Side-chain swaps in a minibinder directed at the copper chaperone CopZ

The surface of the copper chaperone CopZ covered by the binder comprised two helices, an adjoining cysteine-bearing loop and the start of a strand. The binder was a helical miniprotein of 92 residues. All effects on binding were estimated from modelled structures, and none was tested by experiment.

Target sequence: MAQETLTVKGMSCGHCVSSVEGSVGELSGVESVKVALDKGQVEVSYNENELNLGKIKEVIEDQGYDVVS

Starting binder sequence: PSFYERIRAMRERLLRSRRFMEFIYRAKLEARRLGIEDDHEIAEFVLRRMYEYRDRVEDEEVRRIVREILREAEEDETLIHVAIRVAVREYR

Computed backbone of the complex, before any changes:
Amino acid sequence: MAQETLTVKGMSCGHCVSSVEGSVGELSGVESVKVALDKGQVEVSYNENELNLGKIKEVIEDQGYDVVS
Amino acid sequence: PSFYERIRAMRERLLRSRRFMEFIYRAKLEARRLGIEDDHEIAEFVLRRMYEYRDRVEDEEVRRIVREILREAEEDETLIHVAIRVAVREYR
Repeated sequence: MAQETLTVKGMSCGHCVSSVEGSVGELSGVESVKVALDKGQVEVSYNENELNLGKIKEVIEDQGYDVVS
Repeated sequence: PSFYERIRAMRERLLRSRRFMEFIYRAKLEARRLGIEDDHEIAEFVLRRMYEYRDRVEDEEVRRIVREILREAEEDETLIHVAIRVAVREYR
């Protein structure tokens, strides 16, 4: 299991939390996902043998956010 | 289908109709003229305009799309909010 904290710009409301947690959490290999809206961060634990960080970033960016780390 | 797949599918449906996207873009410009500049608030404004005008839109293609979107919003407003916000950002 890998654990990453991503800095994400463009998240400002409850819909952002729901969409990121929902879309990332549904990916096969994700154990947990948590959006810290006040910090602009997405905390994710995932199985790196099933899923790479790039896919997680892609899913977030496809929803109109900018992953800066 | 997953939530992510539903967002992507909805976004593609919205962007496929130029006449619908022009309706949405005009609503976005109206929001900005009223001082609404936040992308998330613009998406909410656009959604409210769709509810207000769903039966008053003269363009049959746009009216059909608006009605379909509002029907889906009753089931999952987050899905529709995100899809509209992304579509508005990408269209001009």

A script made each design by swapping binder residues in the incumbent, the best design up to that point. Swaps were carried forward only when a design became the incumbent.

The first design changed arginine 8 to alanine, arginine 11 to lysine and valine 82 to threonine in the starting binder, which could not be placed reliably on CopZ. Predicted affinity fell. The placement remained uncertain, so no contact could explain the decline.

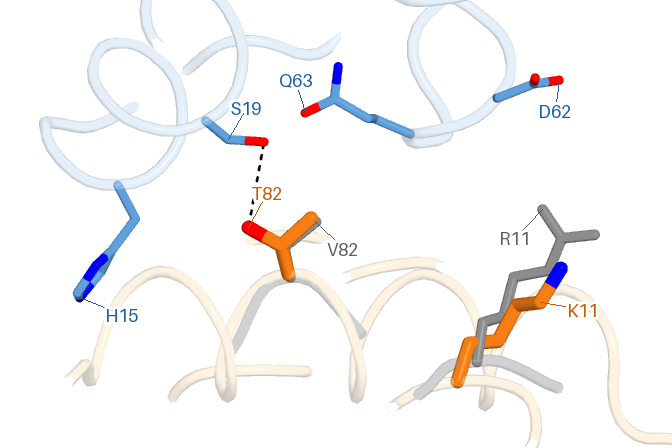
Valine 82 to threonine and arginine 11 to lysine with target His15, Ser19, Asp62 and Gln63; old side chains are gray, new ones orange and target residues blue. In every panel, a dashed line is a polar contact in that particular model; the description keeps to bonds found in a majority of the models.

Isoleucine 7 to phenylalanine, in the first helix, also replaced a residue with no assignable contacts. The swap was predicted to stabilize the complex greatly, and this design became the incumbent. The binder now adopted a defined position, with Phe7 against target Asp62 and Gln63. The broad ring probably covered the carbon portions of these polar residues better than a branched side chain could.

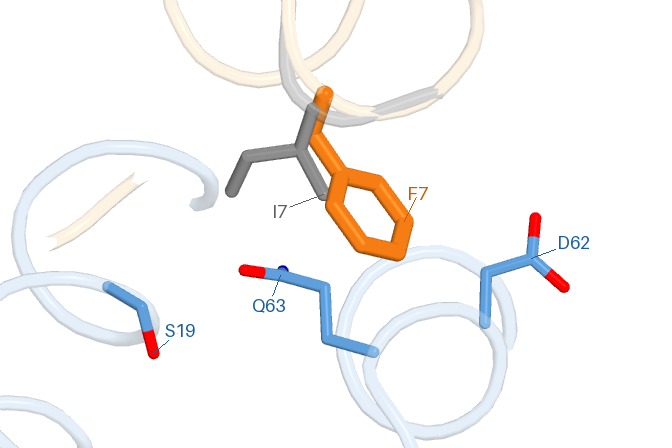
Isoleucine 7 to phenylalanine, with target Ser19, Asp62 and Gln63.

In the fifth helix, valine 86 to glutamine altered a residue resting on target Gln63. Predicted affinity was lower. Gln86 kept that contact and hydrogen-bonded to the backbone of target Asp62, but binder Arg85 lost its hold on target Tyr65 and the Gln63 backbone, which may have outweighed the gain.

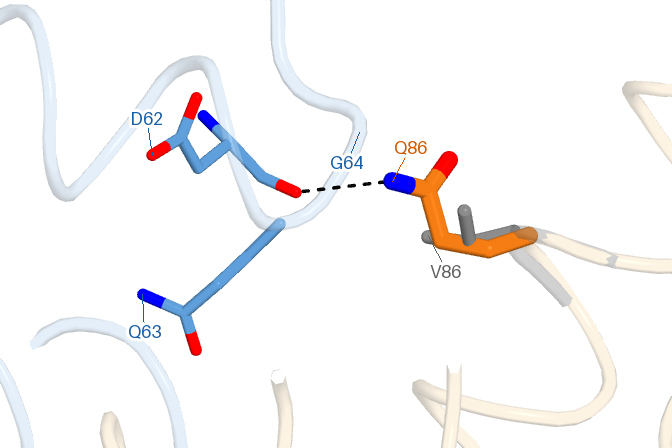
Valine 86 to glutamine, with target Asp62, Gln63 and Gly64.

The next swap, aspartate 38 to tyrosine, involved a loop residue that only grazed target Ser12. Predicted affinity fell sharply. Tyr38 found no lasting partner, and binder Arg11, His40 and Arg85 lost hydrogen bonds to the target backbone, although His40 and Arg85 gained other contacts. The bulky ring may have shifted how the binder sat.

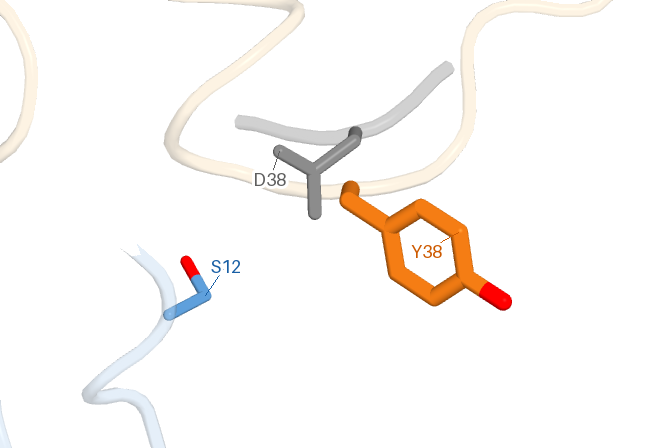
Aspartate 38 to tyrosine, with target Ser12.

Arginine 13 to leucine, histidine 40 to aspartate and glutamate 44 to arginine came together. Arg13 lay off the interface, His40 touched target Gly10, Ser12, Cys13 and Cys16, and Glu44 brushed target His15. The combination was predicted to destabilize the complex. Asp40 kept only Ser12 and Cys13, Arg44 grazed Cys13, and Leu13 stayed clear. Reduced coverage of the cysteine region was a possible cause, though no swap was isolated.

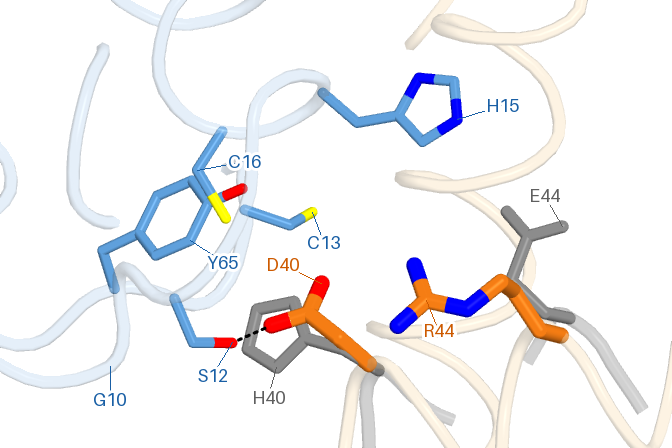
Histidine 40 to aspartate and glutamate 44 to arginine, with target Ser12, Cys13, His15 and Cys16.

Phenylalanine 3 to tyrosine added a hydroxyl to a first-helix residue that lay against target Ser19 and bonded through its backbone to target Glu26. Predicted affinity was essentially unchanged, and the incumbent stayed. Tyr3 also reached target Ser23, but the shared ring apparently did most of the work.

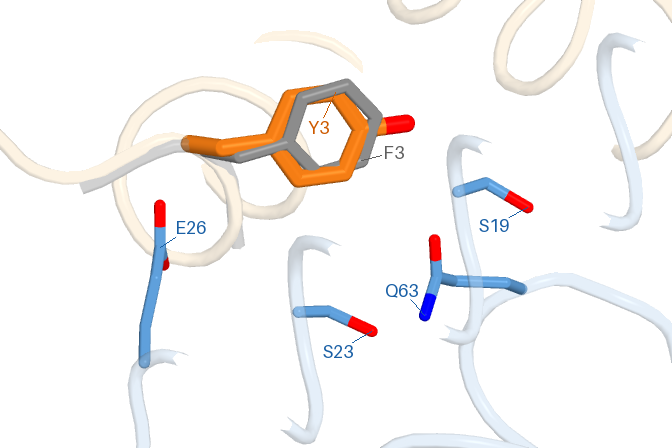
Phenylalanine 3 to tyrosine, with target Ser19, Ser23 and Glu26.

Another design combined tyrosine 4 to arginine, histidine 40 to aspartate and threonine 78 to aspartate. On the target, Tyr4 had contacted Ser23, Val59 and Asp62, His40 the cysteine region, and Thr78 His15, Ser18 and Ser19. Predicted affinity was far lower. The binder could no longer be placed with confidence, perhaps because charged groups are costly to strip of water at closely packed positions.

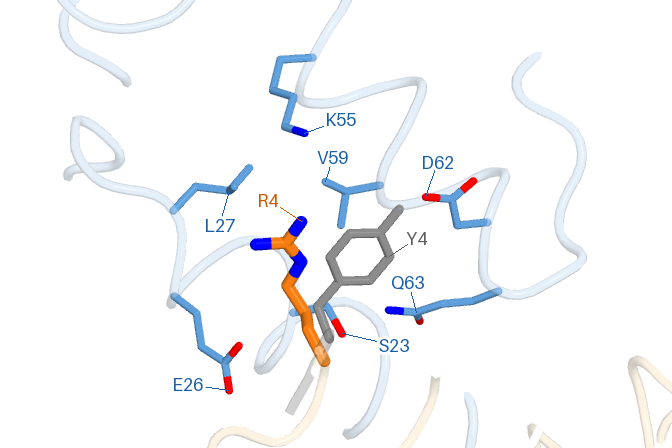
Tyrosine 4 to arginine, with target Ser23, Glu26, Val59 and Asp62.

Glutamate 77 to proline, early in the fifth helix, replaced a side chain lying against target His15. Predicted affinity held about level, and the swap was not retained. Pro77 only skimmed His15, while binder Arg85 gained contact with target Gly64, so the glutamate's packing seemed dispensable.

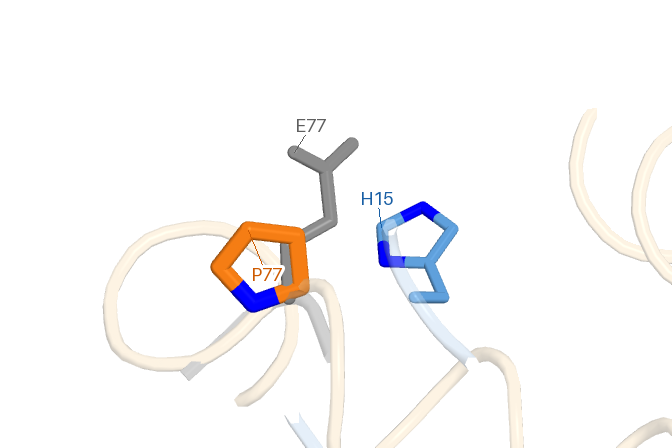
Glutamate 77 to proline, with target His15.

Phenylalanine 3 to tyrosine and glutamate 77 to proline then returned alongside histidine 40 to serine, at positions touching target Ser19, His15 and the cysteine region, respectively. Predicted affinity rose, and all three swaps entered the incumbent. Ser40, in the third helix, kept only the hydrogen bond to target Ser12, which binder Asp38 now also bonded. Binder Arg85 traded its bonds to target Gln63 and Tyr65 for the Gly10 backbone. Because the other swaps had been neutral singly, the small serine probably contributed, alone or in concert with them.

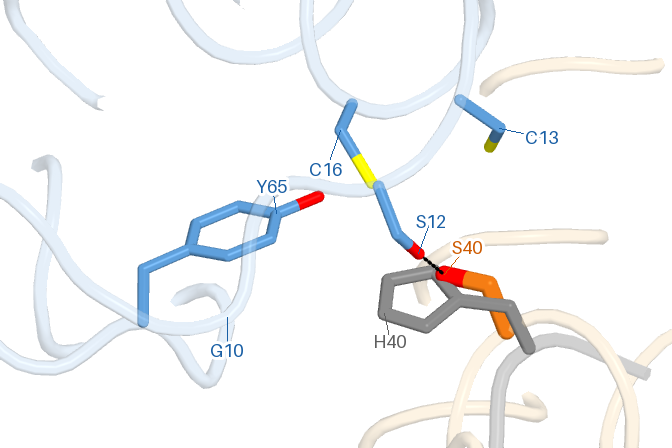
Histidine 40 to serine, with target Gly10, Ser12, Cys13 and Cys16.

Tyrosine 3 to phenylalanine, phenylalanine 7 to isoleucine and aspartate 38 to serine followed. On the target, Tyr3 had covered Ser19 and Ser23, Phe7 had covered Asp62 and Gln63, and Asp38 had bonded to Ser12. The design was predicted to destabilize the complex severely. Phe3 and binder Tyr4 lost Ser23, Ile7 lost Asp62, and Ser38 scarcely reached Ser12. Given its earlier effect, position 7 was the likeliest cause.

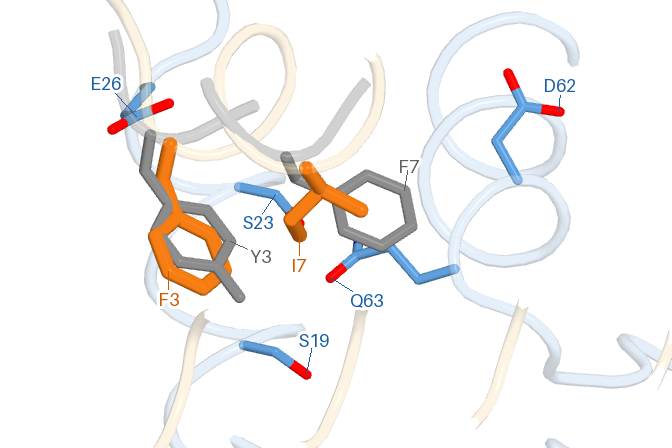
Tyrosine 3 to phenylalanine and phenylalanine 7 to isoleucine, with target Ser19, Ser23, Asp62 and Gln63.

Phenylalanine 7 to isoleucine was next joined by phenylalanine 23 to tyrosine, off the interface, and serine 40 to asparagine, at the bond to target Ser12. Predicted affinity fell steeply. Asn40 added target Gly10 and Cys13 and Tyr23 made no steady contact, while Ile7 again missed target Asp62. The added loop contacts apparently could not compensate.

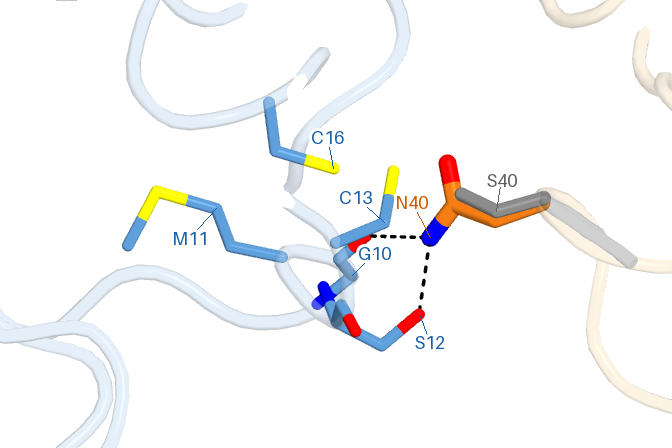
Serine 40 to asparagine, with target Gly10, Ser12 and Cys13.

Made alone, phenylalanine 7 to isoleucine removed the ring from target Asp62 and Gln63. Predicted affinity was much lower. Ile7 retained only Gln63, and binder Tyr3 and Tyr4 both left target Ser23. This swap thus sufficed for a large loss, suggesting that Phe7 also seated its aromatic neighbours.

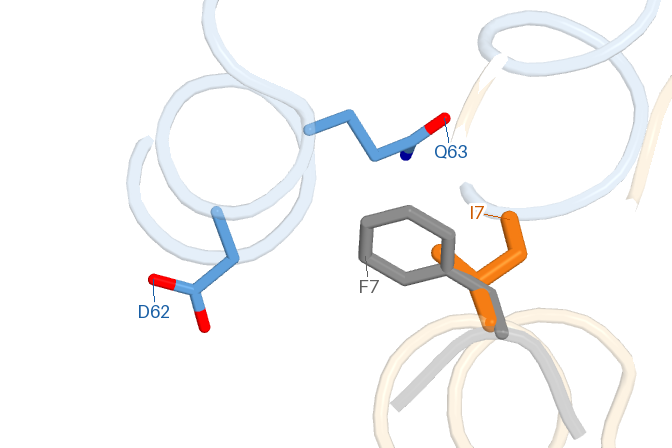
Phenylalanine 7 to isoleucine, with target Asp62 and Gln63.

Tyrosine 4 to glutamate, phenylalanine 7 to isoleucine and aspartate 38 to glutamate changed the rings on target Asp62 and a partner of target Ser12. A large fall in predicted affinity followed. No reliable binding position emerged. Beyond the loss of Phe7, Glu4 may have been repelled by target Glu26 and Asp62.

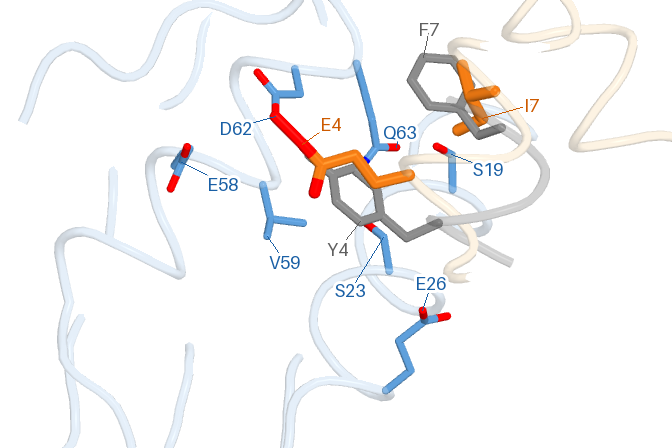
Tyrosine 4 to glutamate and phenylalanine 7 to isoleucine, with target Glu26, Val59, Asp62 and Gln63.

Phenylalanine 7 to isoleucine also accompanied serine 40 to aspartate and valine 82 to phenylalanine. Ser40 had bonded to target Ser12, and Val82, like Phe7, had touched target Gln63. The set was predicted to destabilize the complex strongly. The binder's placement was again uncertain. Crowding by Phe82 was plausible, but Ile7 alone could account for a large loss.

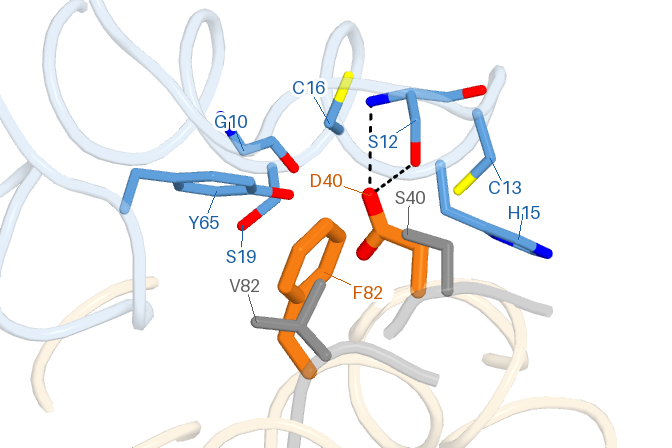
Valine 82 to phenylalanine and serine 40 to aspartate, with target Ser12, Cys13, His15 and Ser19.

Threonine 78 to aspartate replaced a fifth-helix residue nestled among target His15, Ser18 and Ser19 and hydrogen-bonded to the histidine. Predicted affinity fell markedly. Asp78 kept that bond and added one to Ser18, but lost its packing on Ser19. New hydrogen bonds, here and elsewhere, probably did not repay the cost of partly burying a carboxylate.

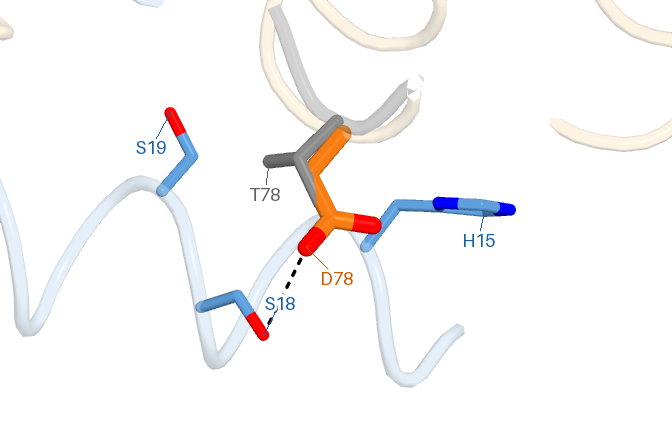
Threonine 78 to aspartate, with target His15, Ser18 and Ser19.

Serine 2 to tyrosine, tyrosine 3 to serine and valine 82 to asparagine were made together. Ser2 had brushed target Glu26, Tyr3 had covered target Ser19 and Ser23, and Val82 had met target Gln63. Predicted affinity was far below the incumbent's. Tyr2 reached Ser19 and Gln63 and Asn82 bonded to target Tyr65, but Ser3 disengaged and binder Phe7 left target Asp62. A ring at position 2 seemingly could not replace that at position 3.

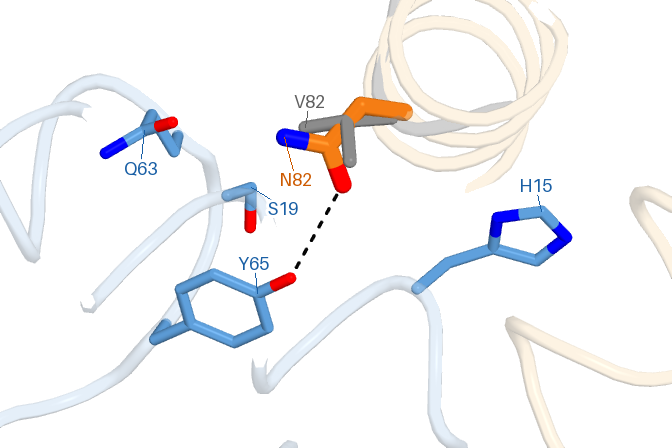
Valine 82 to asparagine, with target His15, Ser19, Gln63 and Tyr65.

By itself, tyrosine 3 to serine took the ring off target Ser19 and Ser23. This was predicted to destabilize the complex greatly. Ser3 kept the backbone bond to target Glu26 and added one through its side chain, so the lost aromatic packing was the likely cause.

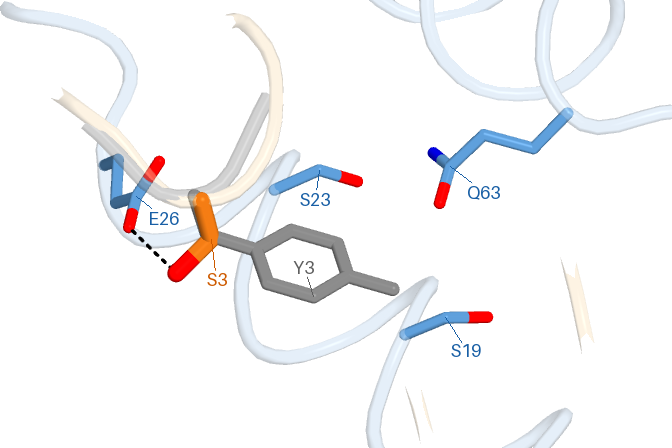
Tyrosine 3 to serine, with target Ser19, Ser23 and Glu26.

Glutamate 60 to proline, isoleucine 69 to valine and glutamate 75 to arginine changed fourth-helix residues with no lasting target contact. Predicted affinity was higher, and the design became the incumbent. The new residues also stayed off the interface, although binder Tyr3 gained a hydrogen bond to target Ser19. The contacts did not reveal how the swaps acted or which mattered.

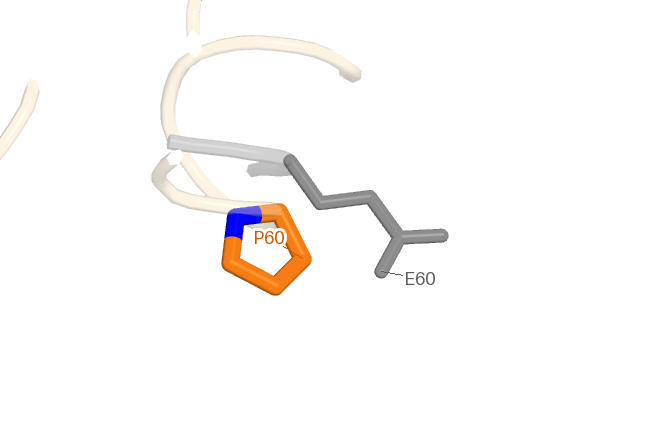
Glutamate 60 to proline, with no target residue near enough to be drawn.

This design was the best overall, with far higher predicted affinity than the start and a confidently modelled interface. It carried Tyr3, Phe7, Ser40, Pro60, Val69, Arg75 and Pro77.

Final binder sequence: PSYYERFRAMRERLLRSRRFMEFIYRAKLEARRLGIEDDSEIAEFVLRRMYEYRDRVEDPEVRRIVREVLREAERDPTLIHVAIRVAVREYR

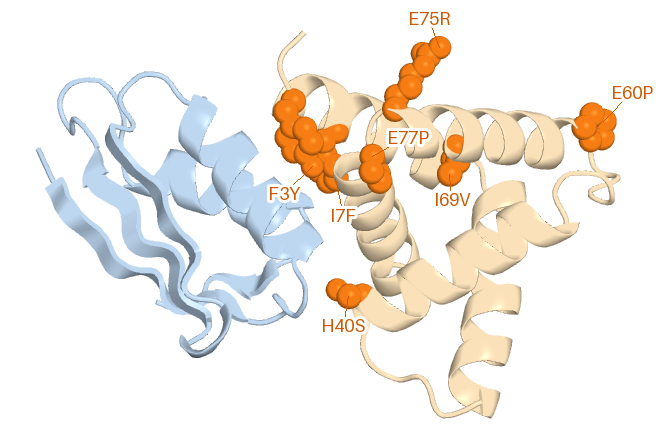
The final complex, with the target pale blue, the binder pale orange and side chains differing from the start as orange spheres.

The predictions favored an aromatic face on the binder's first helix: phenylalanine at position 7 over target Asp62 and Gln63, and tyrosine or phenylalanine at position 3 over target Ser19. Between them, Tyr4 covered target Ser23, Val59 and Asp62, though it was never swapped alone. They also favored neutral threonine at position 78 beside target His15, compact valine at position 86 on target Gln63, and Asp38 with, less certainly, a small serine at position 40 beside target Ser12. In the final model, binder His81, Val82 and Arg85 added packing, while Arg11 and Arg89 formed salt bridges with target Asp62 and Asp66, respectively. The predictions disfavored removing the rings, placing a bulky aromatic at position 38 or a carboxylate at position 78, and giving up close packing for additional hydrogen bonds.